Mutations in a minibinder modelled against a DUF6265 protein

The site on this target, a DUF6265 domain-containing protein from Bacteroidota, mixes aromatic and aliphatic side chains with many charged ones, mostly acidic. A binder must cover the nonpolar surface without stranding polar groups away from water. No affinity measurements underlie this account: structures and outcomes alike are computed.

Target sequence: MKYLLLLLLFSTSICFSQTEKTLAPKLQNIAWISGNWKGEAFGGKTEENWSKPSGGSMMATFKLIDKNEVVFYEIEIIREIENSLLLQLKHFGNDLKGWETKDETVDFPLIKLTSTKAIFKGMTFEKVNDNEMNVYVDIKDENGNIENVKFNYKK

Starting 63-residue binder: MRIRFDFEGMSRNDRQQAIIRARARPDSISLESLERIAEELRAMDSPPTGALERVEAAIERLR

Modelled complex:
Amino acid sequence: MKYLLLLLLFSTSICFSQTEKTLAPKLQNIAWISGNWKGEAFGGKTEENWSKPSGGSMMATFKLIDKNEVVFYEIEIIREIENSLLLQLKHFGNDLKGWETKDETVDFPLIKLTSTKAIFKGMTFEKVNDNEMNVYVDIKDENGNIENVKFNYKK
Amino acid sequence: MRIRFDFEGMSRNDRQQAIIRARARPDSISLESLERIAEELRAMDSPPTGALERVEAAIERLR
């Protein structure tokens, strides 16, 4: 009887250590995303700049640079909505002419938030440390397979 | 090993992502898909910088 209780305590400790706590969907819990980030993707250099939380929103700019020219821009927001977060973006050419129509956005609803991850549907932010984060973006191929593209960002 | 895209079944965002990938690595894309991507690029007002040139060069290499 006593040895069975000891085994159960071992089991519960292991299970507890394997799970991260889910955080409330509040911008303060993803404030670590804010900053001026530099990385590489798509054969070029990337810059992504996130504001601190304000007005129920965080806002960003993104650009891809190749051969010292902007290939394209994004404007992004993460906003608090009822009981969740929503990431929305639009794409622009190097002259700021949009790719989406006036009312069209590209939307990534939040799935789960932990102390180190903000998991949106199709896009995940992962905290590595105060000066490094990863952004993972899902891209679908013809067969419905998902390729995950990683942006390793440093301040 | 070349990727093919079913553009008729893809959203605008999925087509845009295919274009960005093709600009970066055109040699990983099938000739048929490169030709369709070139059509999309010609229709865009402000396509990714240099995308059509790179895609057209890859089409020429494959013909």

Each candidate is built on, and compared with, the best design so far, called the template. Mutations always belong to the binder.

The first candidate combines D14E and Q16Y in helix 1. D14 has no stable contact, while Q16 rests on target W99. With both mutations, predicted binding appears enhanced, and this becomes the template. E14 forms a salt bridge with target K140, and Y16 packs on W99 and hydrogen-bonds to its backbone. Longer reach and a broad aromatic face are plausible reasons, though their contributions cannot be separated.

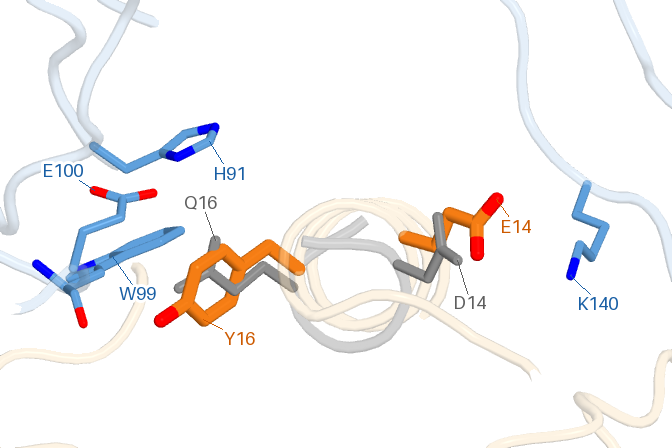
Q16Y and D14E near target H91, W99, E100 and K140, with old side chains gray, new ones orange and target residues blue. These views use one predicted model apiece and draw its polar contacts as dashes; some don't hold up in repeat predictions, and the text doesn't count them.

E14M replaces the glutamate paired with target K140. For predicted binding, it is inconsequential, and the template stays. M14 packs against K140, while binder Y16 and Q17 gain contact with target H91 and I139. The salt bridge seems dispensable when packing replaces it.

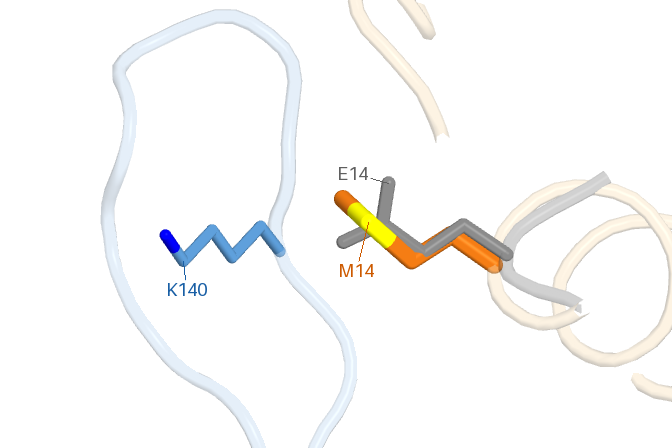
E14M beside target K140.

R4Y and R23H replace a loop arginine that grazes target E142 and a helix 1 arginine that lies on target V71 and D66, forming a salt bridge with the latter. Per the model, the pair probably lowers affinity. Y4 finds no lasting contact, and H23 keeps the packing without the bridge. Removing positive charge near an acidic surface may be the cost.

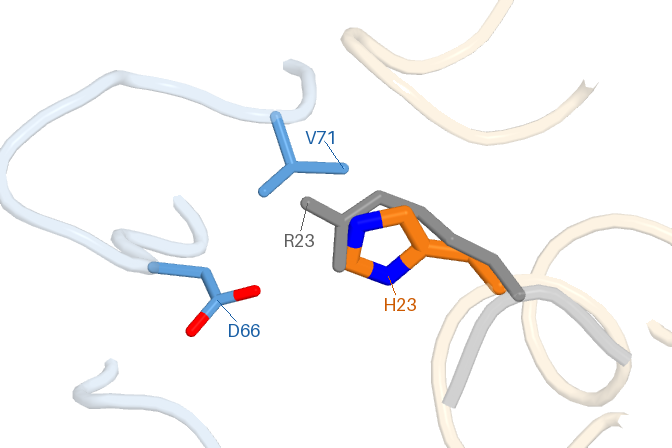
R23H beside target D66 and V71.

F5M, I20A and R23V come next. Loop residue F5 brushes target K140, I20 in helix 1 sits on target F42 and F72, and R23 contacts D66 and V71. Relative to the template, the result is predicted to be an equivalent binder, and it is not adopted. The pose shifts: A20 meets target F72, H91 and W99, V23 meets W99, and M5 skims E142. Binder Y16 trades its hydrogen bond to W99 for one to target E104. Repositioning may compensate for the smaller side chains.

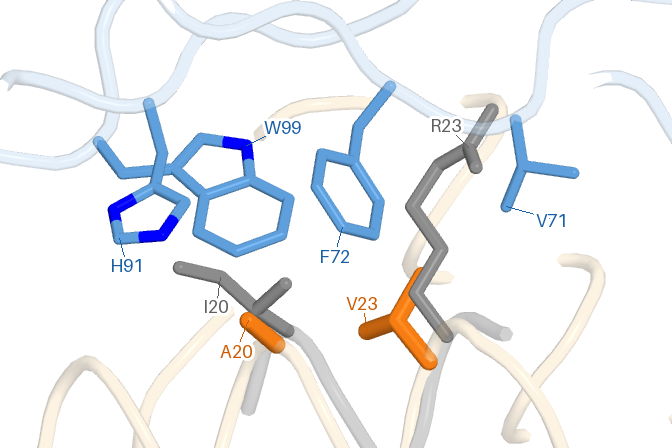
I20A and R23V near target V71, F72, H91 and W99, with the old binder laid onto the new pose.

Q17L changes a helix 1 glutamine that only lightly touches target F42, H91 and I139. In its presence, modelled binding appears stronger, and it enters the template. L17 packs on target V137 and I139. Leucine likely suits these aliphatic strand residues better than a polar amide, which is costly to remove from water.

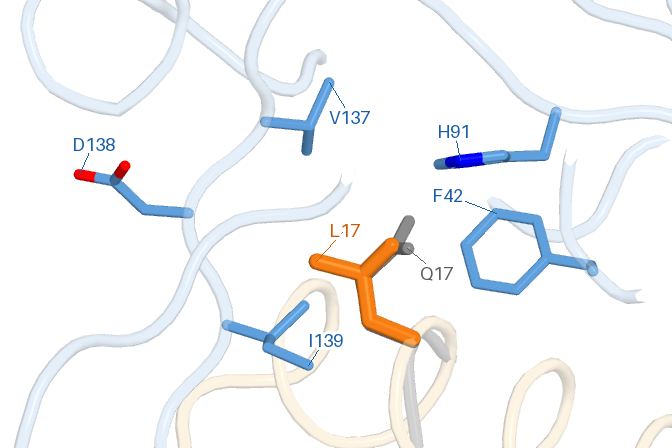
Q17L among target F42, H91, V137, D138 and I139.

N13Q alters a helix 1 residue resting on target V106, and P48I a loop proline resting on target W99. For predicted binding, the combination is very harmful. Yet Q13 reaches both V106 and target F108, I48 stays on W99, and binder S46 gains hydrogen bonds. The contacts do not explain the loss, though proline may be needed to shape its loop.

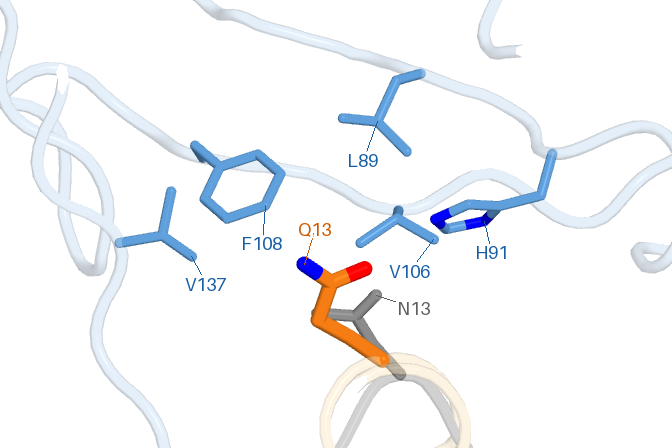
N13Q among target L89, H91, V106, F108 and V137.

R4T is paired with I20Y. In the current template, R4 packs on target E142 and hydrogen-bonds to it through its backbone, while I20 lies on F42 and F72. The model suggests that these mutations sharply lower affinity. No reliable pose emerges. Tyrosine may be too bulky where isoleucine and alanine both fit, but the loss of R4 could also matter.

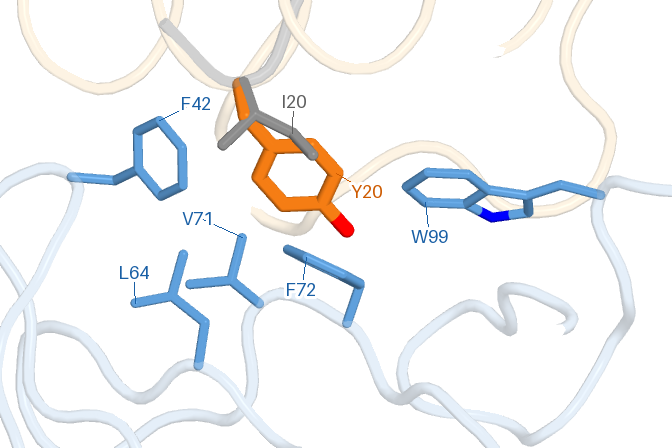
I20Y near target F42, L64, V71, F72 and W99, with the variant laid onto the earlier pose.

F5H, R12F and P48L replace the phenylalanine grazing target K140, a helix 1 arginine salt-bridged to target E104, and the proline on W99. Against the template, they are predicted to make a far poorer binder. The model cannot place it with confidence. Phenylalanine cannot pair with E104 and the loop again loses its proline, so either change could contribute.

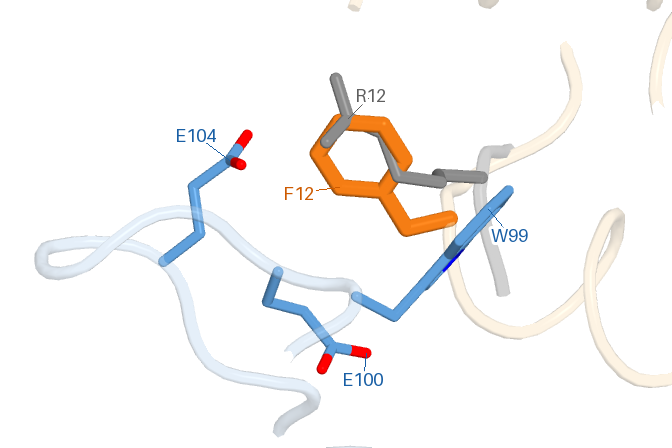
R12F near target W99, E100 and E104.

S28D changes a loop serine with no persistent target contact. With it, computed binding appears unaffected, and the template is retained. D28 also finds no partner, so its charge probably stays in solvent.

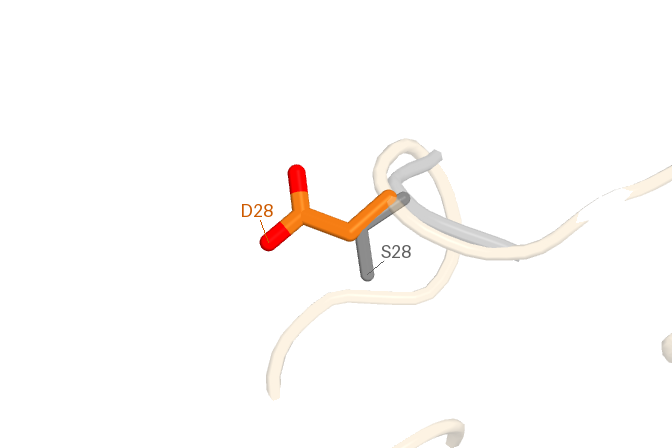
S28D, with no target residue close enough to be drawn.

R54K alters a helix 3 arginine that forms a salt bridge with target D66 but also lies near the like charge of target K67. Its predicted effect on binding is negligible, and it is not kept. K54 loses the bridge and remains near K67. That bridge seems to add little, perhaps because binder R23 also pairs with D66.

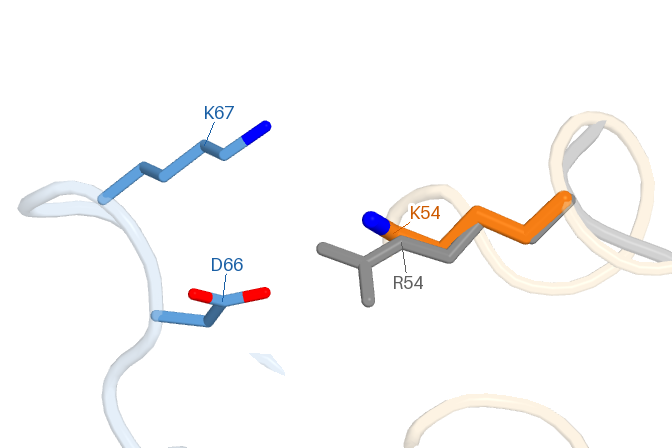
R54K beside target D66 and K67.

R21Y, R25K and I29V are tested together. R21, in helix 1, packs on target I139 and forms a salt bridge with target E147, while the other two are loop residues without stable contacts. According to the model, the set probably boosts affinity, and it becomes the template. Y21 packs on I139 and E147 and hydrogen-bonds to E147, whereas K25 and V29 make no steady contact. Binder F5 now lies on I139, and R4 gains a salt bridge with E142. Tyrosine plausibly serves both a nonpolar and an acidic neighbour, although no candidate isolates its effect.

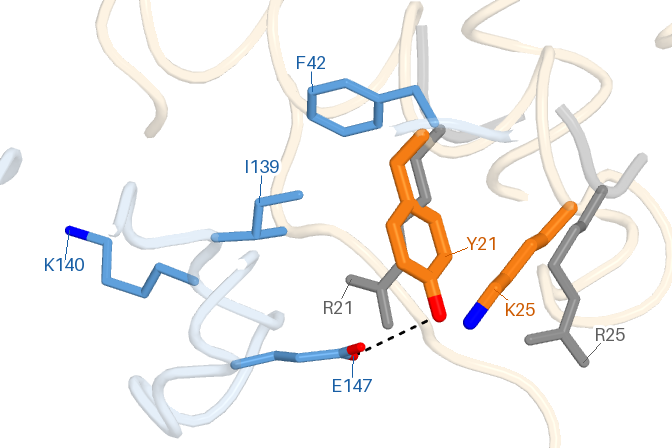
R21Y and R25K, shown with target F42, I139, K140 and E147.

R4A, L17E and S46D replace the arginine engaging target E142, the leucine on I139, and a loop serine hydrogen-bonded to target D95 and W99. Compared with the template, this is expected to be a much weaker binder. Its placement is uncertain. Each change has a plausible cost: A4 cannot form a salt bridge, E17 brings charge to an aliphatic patch, and D46 could repel D95.

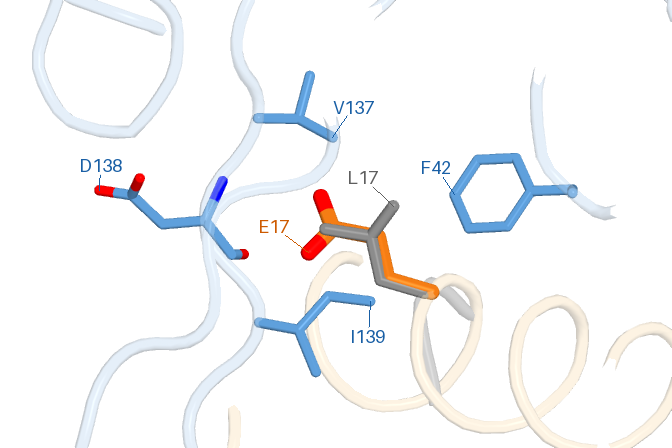
L17E near target F42, V137, D138 and I139, with the variant laid onto the earlier pose.

F5L and I20D change the residues covering target I139 and the F42/F72 pair, respectively. In their presence, predicted binding appears greatly diminished. No dependable pose is found. Burying aspartate against aromatic rings is the likelier problem, though L5 may contribute.

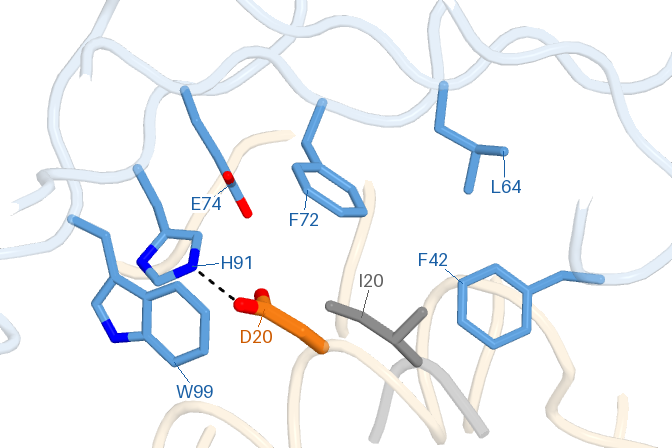
I20D among target F42, L64, F72, E74, H91 and W99.

D6E lengthens a loop residue lying against target E142, and A24E replaces a helix 1 alanine packed on target F42. For modelled binding, the pair is severely damaging. The complex has no well-defined arrangement. Glutamate may be too large and polar for the alanine's place, while E6 could bring its charge closer to E142.

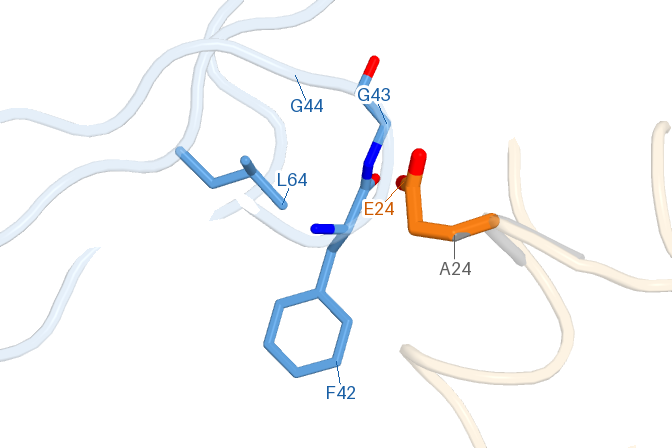
A24E near target F42, G43, G44 and L64, with the variant laid onto the earlier pose.

F5Y adds a hydroxyl to the ring on target I139, and E14H replaces the partner of target K140. Per the model, they probably reduce affinity substantially. The pose is again unresolved. Losing the salt bridge seems an insufficient reason, since E14M was tolerated earlier. The hydroxyl or the histidine may fit poorly, but the cause is unclear.

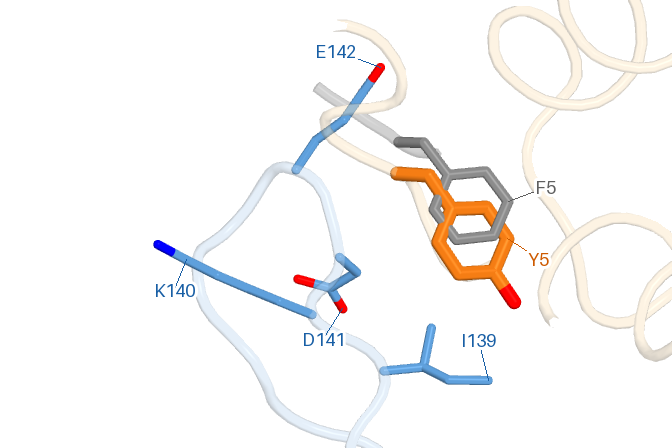
F5Y near target I139, K140, D141 and E142.

E14R, L17H and Y21Q alter the glutamate paired with target K140 and two residues on I139, of which Y21 also engages E147. Relative to the template, they yield a far worse binder in the prediction. R14 lies against the like-charged K140 and H17 stays on I139, but Q21 only brushes target F42, and binder F5 leaves I139. Thinner nonpolar cover over I139 and charge repulsion probably combine.

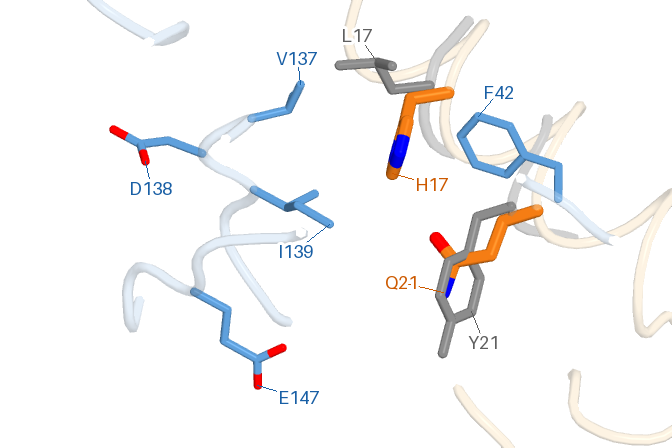
L17H and Y21Q near target F42, V137, D138, I139 and E147.

D6K, Y21E and T49W replace the aspartate against target E142, the tyrosine on I139 and E147, and a loop threonine hydrogen-bonded to target N94 and the backbones of V70 and V71. With these mutations, computed binding appears much reduced. The model settles on no credible pose. E21 could repel E147, and tryptophan lacks threonine's hydroxyl and may crowd the strand. The effect of K6 cannot be separated from theirs.

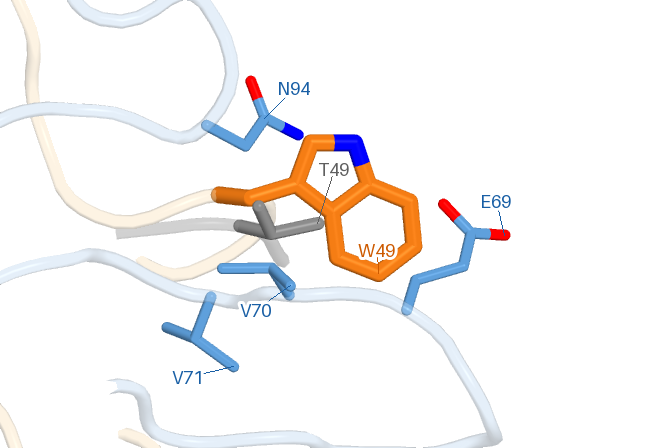
T49W near target E69, V70, V71 and N94.

The best design overall carries D14E, Q16Y, Q17L, R21Y, R25K and I29V. It is predicted to bind far better than the starting design, with a confidently modelled interface.

Final sequence: MRIRFDFEGMSRNERYLAIIYARAKPDSVSLESLERIAEELRAMDSPPTGALERVEAAIERLR

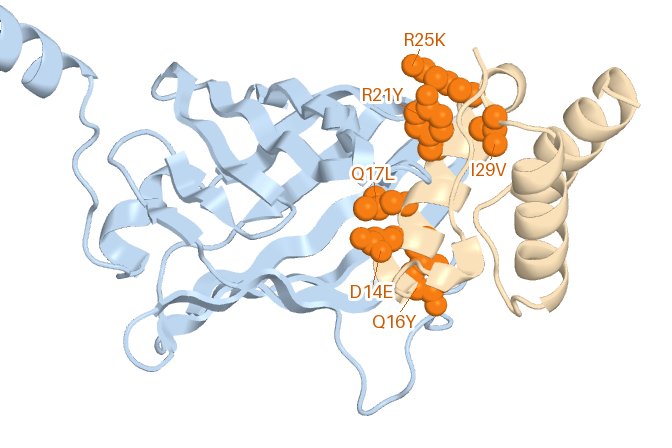
The final complex, with the target pale blue, the binder pale orange and side chains that differ from the start as orange spheres.

The predictions favor a binder whose first helix covers the target's nonpolar patches. Leucine at binder position 17 has the clearest support, and it joins F5 and Y21 around target I139, with the tyrosine also hydrogen-bonding to E147. Target F42 and F72 appear to suit a compact nonpolar residue at position 20, with a small one at 24 against F42. Target W99 is well served by tyrosine at 16 and proline at 48.

Around these patches, the favored design keeps binder R4, R12 and R23 opposite target E142, E104 and D66, and the small hydroxyl residues S46 and T49 for hydrogen bonding. Position 14 accepts glutamate or methionine, 54 accepts lysine, and 28 accepts aspartate. The predictions disfavor acidic residues at 17, 20, 21, 24 and 46, bulky rings at 20 and 49, and replacement of R4 or P48, although all these cautions come from candidates with several mutations.